# Redesigning a minibinder against Gp276

The target is Gp276: MNLNHECLKDLSDGNEIGNVIFLDIDGVLNNMRCMKFGEHMDIECARHLRRIVNHANCDIVISSTWRIGNSTHNLREIFYPWGLYRIIGKTCTNFPHSTGMRGDEIKAWIDTFGCKNYLILDDDTDMLSSQKEHFIKTDGFVGLTEEQSTYAIRNVFGVTTPFCPECNGYGRVNDYDKCGTCNGKILRL

The starting binder is: QSEFQKEAFKFYVRKLIKELEEGLKDPKKRKEYEKLIKELKELEEDGKYDFDKLYKIYEEYKEVLNQ

A model of the two together, with the target as the first chain:
Amino acid sequence: MNLNHECLKDLSDGNEIGNVIFLDIDGVLNNMRCMKFGEHMDIECARHLRRIVNHANCDIVISSTWRIGNSTHNLREIFYPWGLYRIIGKTCTNFPHSTGMRGDEIKAWIDTFGCKNYLILDDDTDMLSSQKEHFIKTDGFVGLTEEQSTYAIRNVFGVTTPFCPECNGYGRVNDYDKCGTCNGKILRL
Amino acid sequence: QSEFQKEAFKFYVRKLIKELEEGLKDPKKRKEYEKLIKELKELEEDGKYDFDKLYKIYEEYKEVLNQ
Repeated sequence: MNLNHECLKDLSDGNEIGNVIFLDIDGVLNNMRCMKFGEHMDIECARHLRRIVNHANCDIVISSTWRIGNSTHNLREIFYPWGLYRIIGKTCTNFPHSTGMRGDEIKAWIDTFGCKNYLILDDDTDMLSSQKEHFIKTDGFVGLTEEQSTYAIRNVFGVTTPFCPECNGYGRVNDYDKCGTCNGKILRL
Repeated sequence: QSEFQKEAFKFYVRKLIKELEEGLKDPKKRKEYEKLIKELKELEEDGKYDFDKLYKIYEEYKEVLNQ
């Protein structure tokens, strides 16, 4: 059904959407540990997300409560320092026939814009049964893990390219240095 | 502790209580989960915002869950 203007995809017309990650923030990119120390985000969780994005060539659609009151432009600015460069939109709230489920919001986005394949990252269970094979539920006390990023790459997106044995497919050994073995080949920026 | 940290503490205490309450559906683990819920409610009420104690209760929950 019709979505408000804040839900529209920010990409130029004519480009077909490929793989998409519907991304929650709280309990996915942050956790109890980082918040104990007064930090809103956990860089390790963000690195696991970037690993998925790089291997599966994903765009990101924000499904988090962070999207409420924030334009897609604002969301890009907020999350850019954490390496989330590929935010193309956000899901809508309050559309006809909504049950209040986040799964309905995600379905409405996909029905409107399409995608080749998709992943849902969320620490809550508020998804449709039809979305079960696309859903990775994080533990909100920990956030997104390396194991979950591997599962996303291999089992949701079906990418079988071997991981570099030195960096385990991250492409970097720290924030400044590309992996010397694979020379950061997977990095897409 | 900042106001942000205090709010995060409250959020995670309540989140863990909610997860444990869902776990009460498993009769084999119900007694242990009821104990942890009681500890969490006491932790919330004492007003100390003790993240280390919250972490210990979370670890006990995960140990029971994985059995």

All structures and binding effects here are model predictions, and experiments might show something different.

## Trial 1

The model suggests that Y12M+Y58N leaves affinity far lower than before. On binder helix 1, M12 lacks the tyrosine's hydrogen bonds to the backbone of target M32 and G140. On helix 3, the shorter N58 still touches target F141 but no longer bonds to D139. Either loss could matter, and the starting sequence remains the working design.

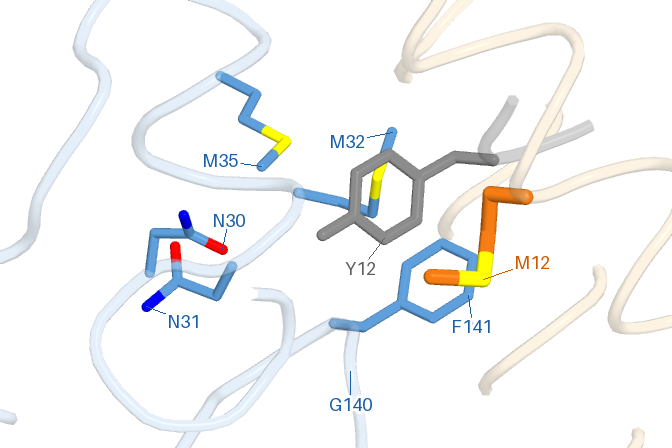
Y12M near target M32, G140 and F141, with the old side chain gray, the new one orange and target residues blue. These views use one predicted model apiece and draw its polar contacts as dashes; a bond that most other predictions lack is treated as absent in the text.

## Trial 2

Judged against the working design, the F4A+K18R+K38E+Y55E variant's predicted hold is about the same, so it is not kept. A4 gives up most of the ring's packing against target M35 and G38 through H40, while E55 gains salt bridges to target R33 and K36. These effects may cancel. Binder positions 18 and 38 stay off the interface.

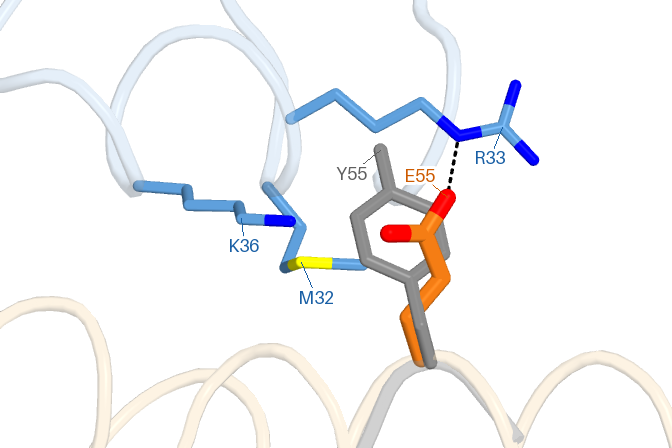
Y55E beside target M32, R33 and K36.

## Trial 3

As a result of F4Y+L54Y, much of the predicted affinity is lost. Binder F4 had rested against target M35 and H40, and L54 against M32. The tyrosines may crowd these sites, but the model cannot place the variant reliably.

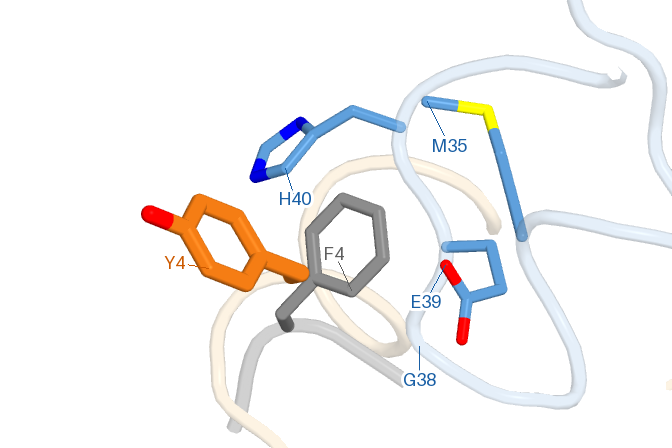
F4Y with target M35, G38, E39 and H40.

## Trial 4

With F4K+Q5K+Y55F+E59K, the model suggests far lower affinity and finds no dependable binding mode. The changes remove the F4 ring and the Q5 amide, which bonded to the backbone of target K36. Adding lysines near target R33 and K36 could also bring repulsion.

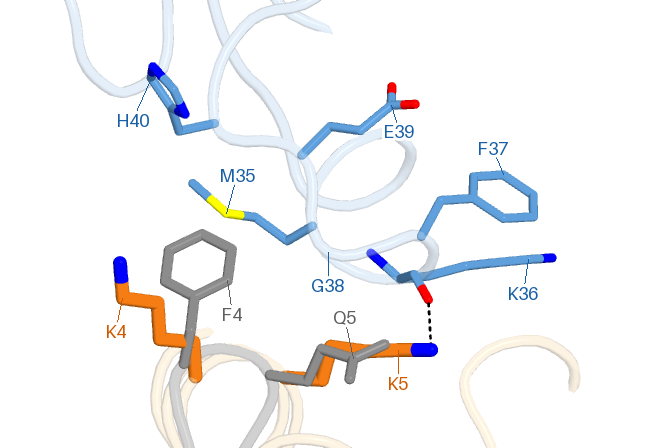
Q5K and F4K along target residues M35 through H40.

## Trial 5

Against the working design, F4M+K15Y+L54N+Y58H is predicted to hold far more loosely. Its placement is uncertain, but tyrosine cannot reproduce K15's salt bridge to target D123, and asparagine is a polar substitute for the leucine against target M32. The original rings at binder positions 4 and 58 go too, so no single cause stands out.

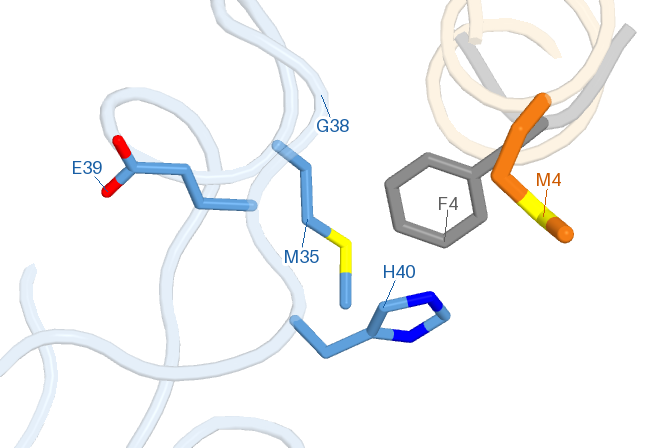
F4M, laid onto the earlier design's pose, near target M35 and H40.

## Trial 6

As a result of F11I+K18S+Y55I+E59D, predicted affinity is gained, and this becomes the working design. Of the new residues, only I55 steadily touches the target, keeping M32 and adding R33. A compact hydrophobic side chain may fit there better, though the other changes could contribute. Binder Q5 also gains a bond to the backbone of target M35.

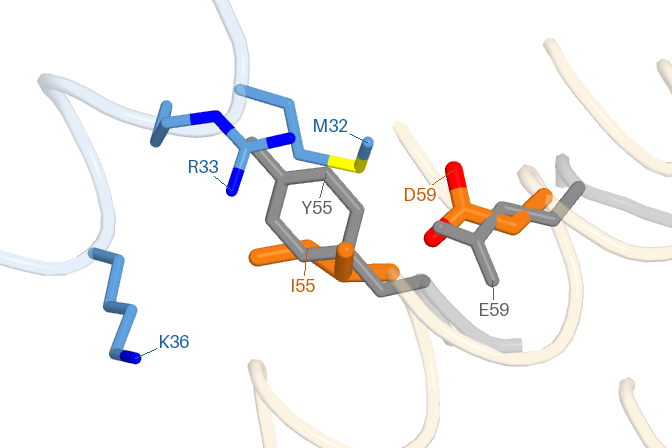
Y55I and E59D with target M32, R33 and K36.

## Trial 7

The model suggests that Y58L+K62N leaves affinity much lower. Target D139 loses both its hydrogen bond from Y58 and its salt bridge from K62. Leucine still meets target F141, so hydrophobic contact alone seems insufficient here.

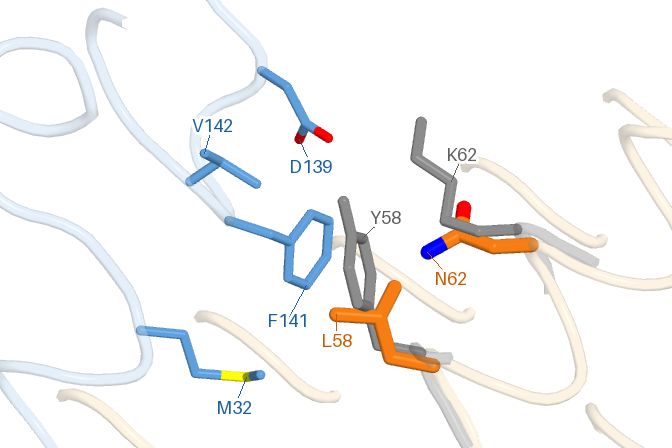
Y58L and K62N near target D139 and F141.

## Trial 8

Compared with the working design, A8G+Y58F has a far looser computed hold, with no trustworthy pose. Phenylalanine lacks the hydroxyl that bonded to target D139. Glycine removes the methyl group against target M35 and may also destabilize binder helix 1.

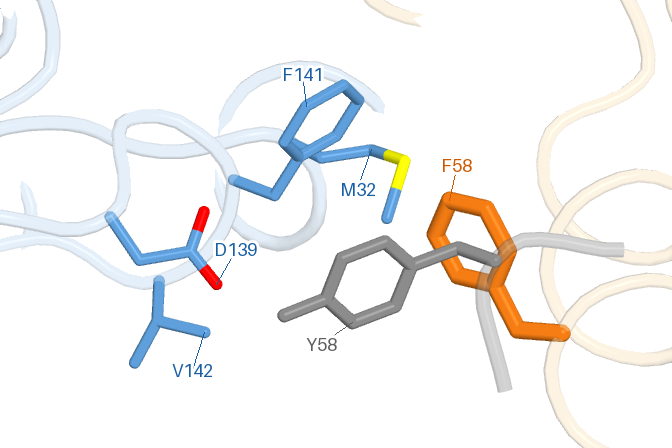
Y58F, overlaid on the earlier pose, beside target D139 and F141.

## Trial 9

K15E+Y58K costs a great deal of predicted affinity. The new geometry is unresolved, but E15 puts an acid where lysine paired with target D123, which probably repels. K58 could in principle pair with target D139, yet offers no ring to F141.

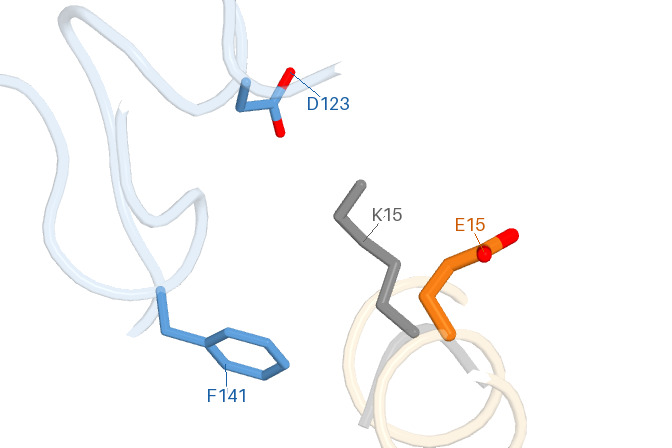
K15E, placed on the earlier pose, with target D123 and F141.

## Trial 10

According to the model, F4M+D52E leaves affinity lower than before. E52 preserves the salt bridge to target K36, whereas M4 keeps target G38 and H40 but loses M35 and E39. Reduced packing is the likelier cause, although the changes are not separated.

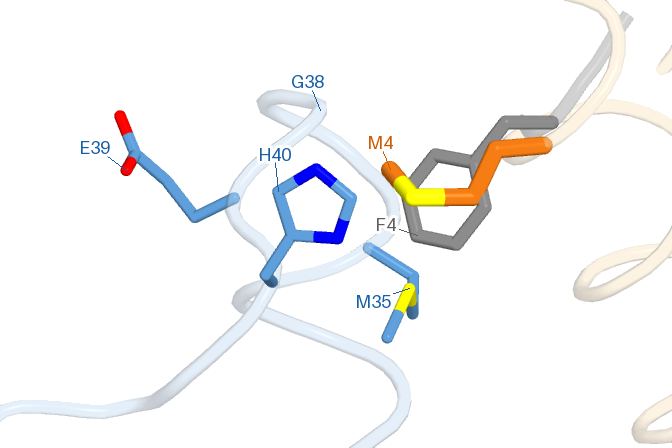
F4M beside target M35, G38, E39 and H40.

## Trial 11

Judged against the working design, F4K+Y58F is expected to hold far more loosely. No convincing complex emerges. Presumably it hurts to lose the ring against target M35, the hydroxyl directed at target D139, or both.

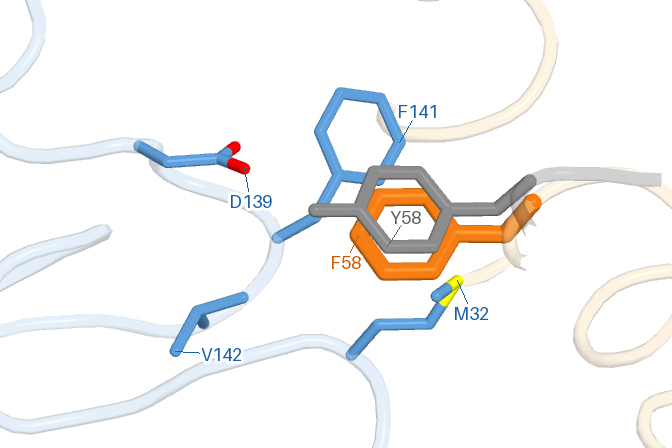
Y58F, superimposed on the earlier pose, near target M32, D139 and F141.

## Trial 12

As a result of F4L+L16H+E19F+L54Q, modelled affinity falls sharply, and the pose becomes uncertain. Binder L16 and L54 had covered target F141 and M32, which polar replacements probably suit less well. Removing E19's like charge near target D139 does not rescue the combination, which also lacks the F4 ring.

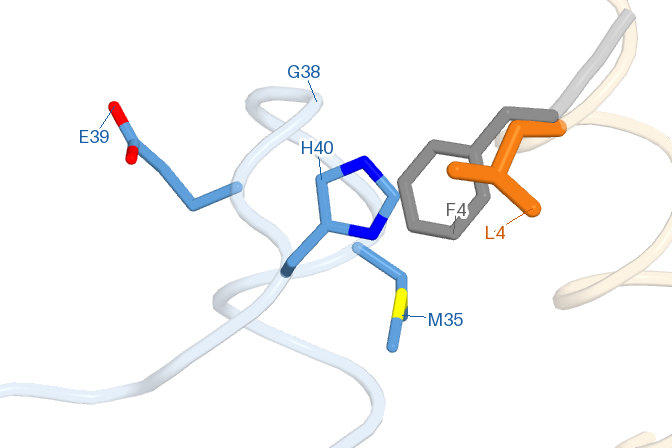
F4L, laid onto the earlier pose, with target M35 and H40.

## Trial 13

The model suggests that A8F+K62Q raises affinity, and both changes are carried forward. Where alanine reached only target M35, F8 spreads across D26, N31, M32 and M35. Binder Y12 switches its hydrogen bonds from the target's M32 and G140 backbone to the D26 backbone and D123. Q62 gives up the salt bridge and only grazes target D139, so the new ring plausibly drives the gain.

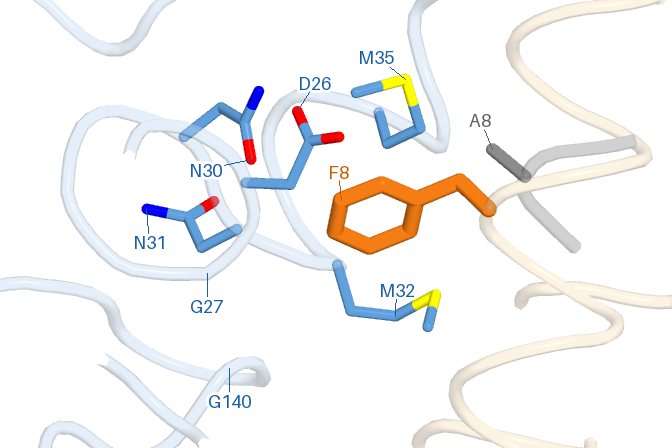
A8F among target D26, N31, M32 and M35.

## Trial 14

Beside the new working design, Y12T+L16V has a much looser predicted hold. T12 touches target M32 and F141 but loses the tyrosine's bonds to D123 and the backbone of D26 and G27. V16 retains target F141, which points tentatively to threonine being too small at position 12.

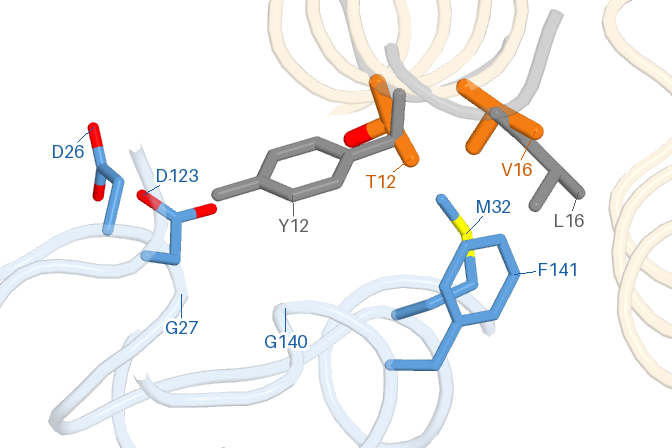
Y12T and L16V near target D26, M32, D123 and F141.

## Trial 15

As a result of F8K+Y12R, predicted affinity is lost. Salt bridges form from K8 to target D26 and from R12 to target D123. They apparently do not repay the loss of F8's packing against target N31 and M32 and of Y12's backbone bonds, perhaps because burying charges is costly.

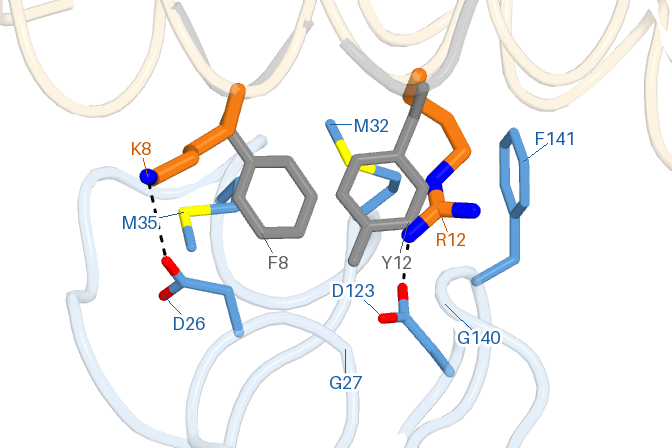
Y12R and F8K with target D26, M35 and D123.

## Trial 16

The model puts affinity far lower after Y12K+Y58L and cannot settle on a pose. Both tyrosines combined packing with hydrogen bonding, Y12 around target D26 and D123, and Y58 at target D139. A flexible lysine and a nonpolar leucine probably replace them poorly.

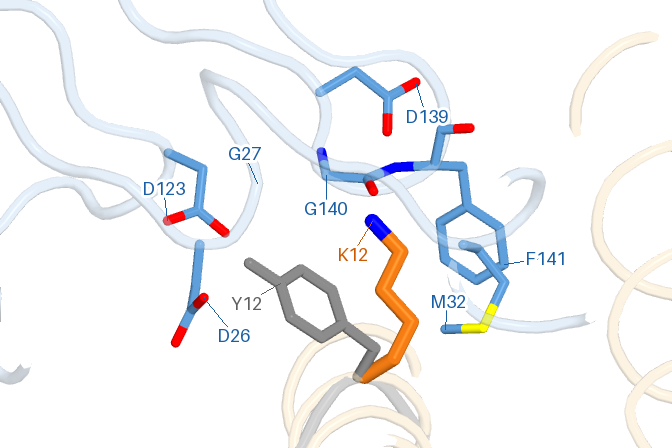
Y12K, overlaid on the earlier pose, near target D26, G27 and D123.

## Trial 17

Judged against the working design, the Y12H+V13L variant's predicted hold is firmer, and it is adopted. The contacts do not readily explain this: H12 keeps only target M32, and L13 makes no lasting target contact. Binder F4 now reaches target D26, and F8 reaches G27, so the smaller ring may let helix 1 settle differently. Y12's hydrogen bonds appear dispensable in this setting.

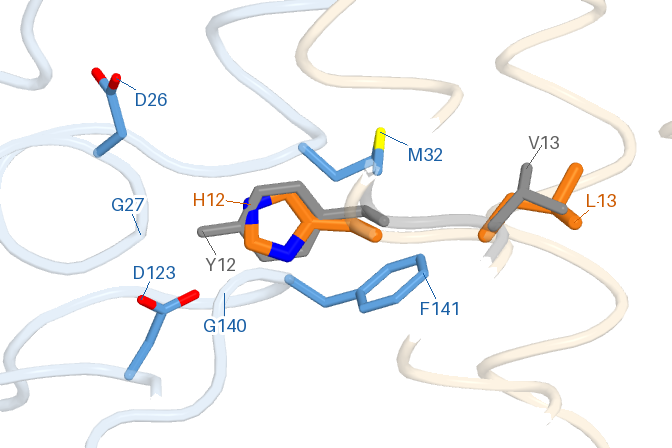
Y12H and V13L with target D26, G27 and M32.

## Trial 18

As a result of F8M+F9A, much predicted affinity is lost. M8 keeps target D26 and M35 but lets go of G27, N31 and M32. Although A9 now rests on target M32, binder L54 and I55 lose it, suggesting that the rings also help position helix 3.

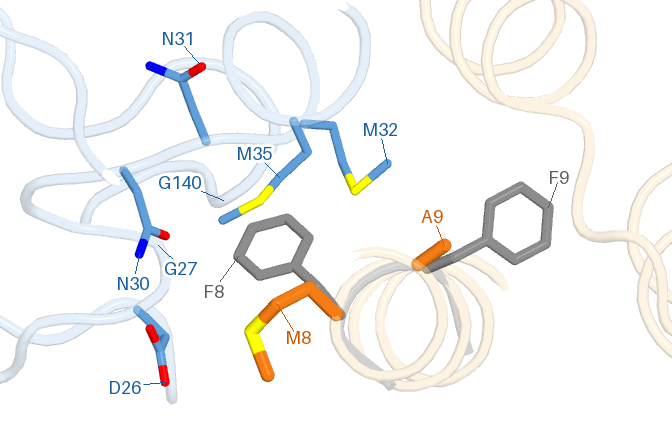
F8M and F9A near target D26, N31, M32 and M35.

## The final design

The best design comes from trial 17 and is predicted to bind far better than the start. It carries A8F+F11I+Y12H+V13L+K18S+Y55I+E59D+K62Q.

Its sequence is: QSEFQKEFFKIHLRKLISELEEGLKDPKKRKEYEKLIKELKELEEDGKYDFDKLIKIYDEYQEVLNQ

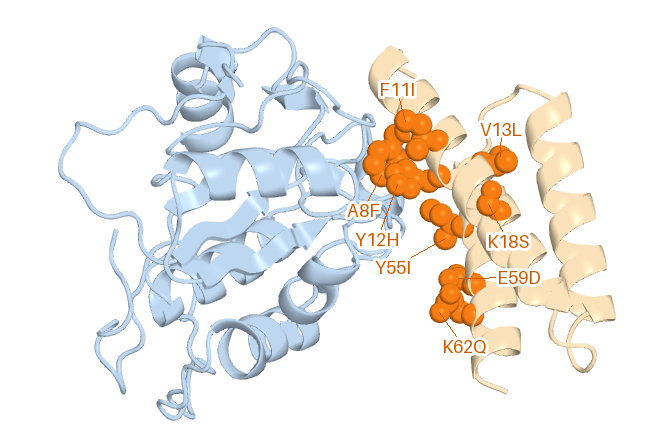
The final complex, with the target pale blue, the binder pale orange and side chains that differ from the start as orange spheres.

## What Gp276 wants from a binder

The predictions favor hydrophobic cover over target M32, M35 and F141, though every trial combines changes, so individual roles are inferred. On binder helix 1, that means phenylalanines at 4 and 8, a ring such as histidine or tyrosine at 12, and leucine at 16. On helix 3, F51, L54 and I55 gather around target M32.

Around this patch, the predictions favor matched polar partners. Binder Q5 bonds to the target backbone, K15 pairs with target D123 and D124, and D52 and D59 pair with target K36 and R33, respectively. Binder Y58 offers a ring to target F141 and a hydroxyl to D139, and every variant replacing it fares far worse, whereas K62's salt bridge can be spared.

The predictions argue against trading interface rings for lysine, arginine or methionine, making binder L16 or L54 polar, or reversing the charge at position 15.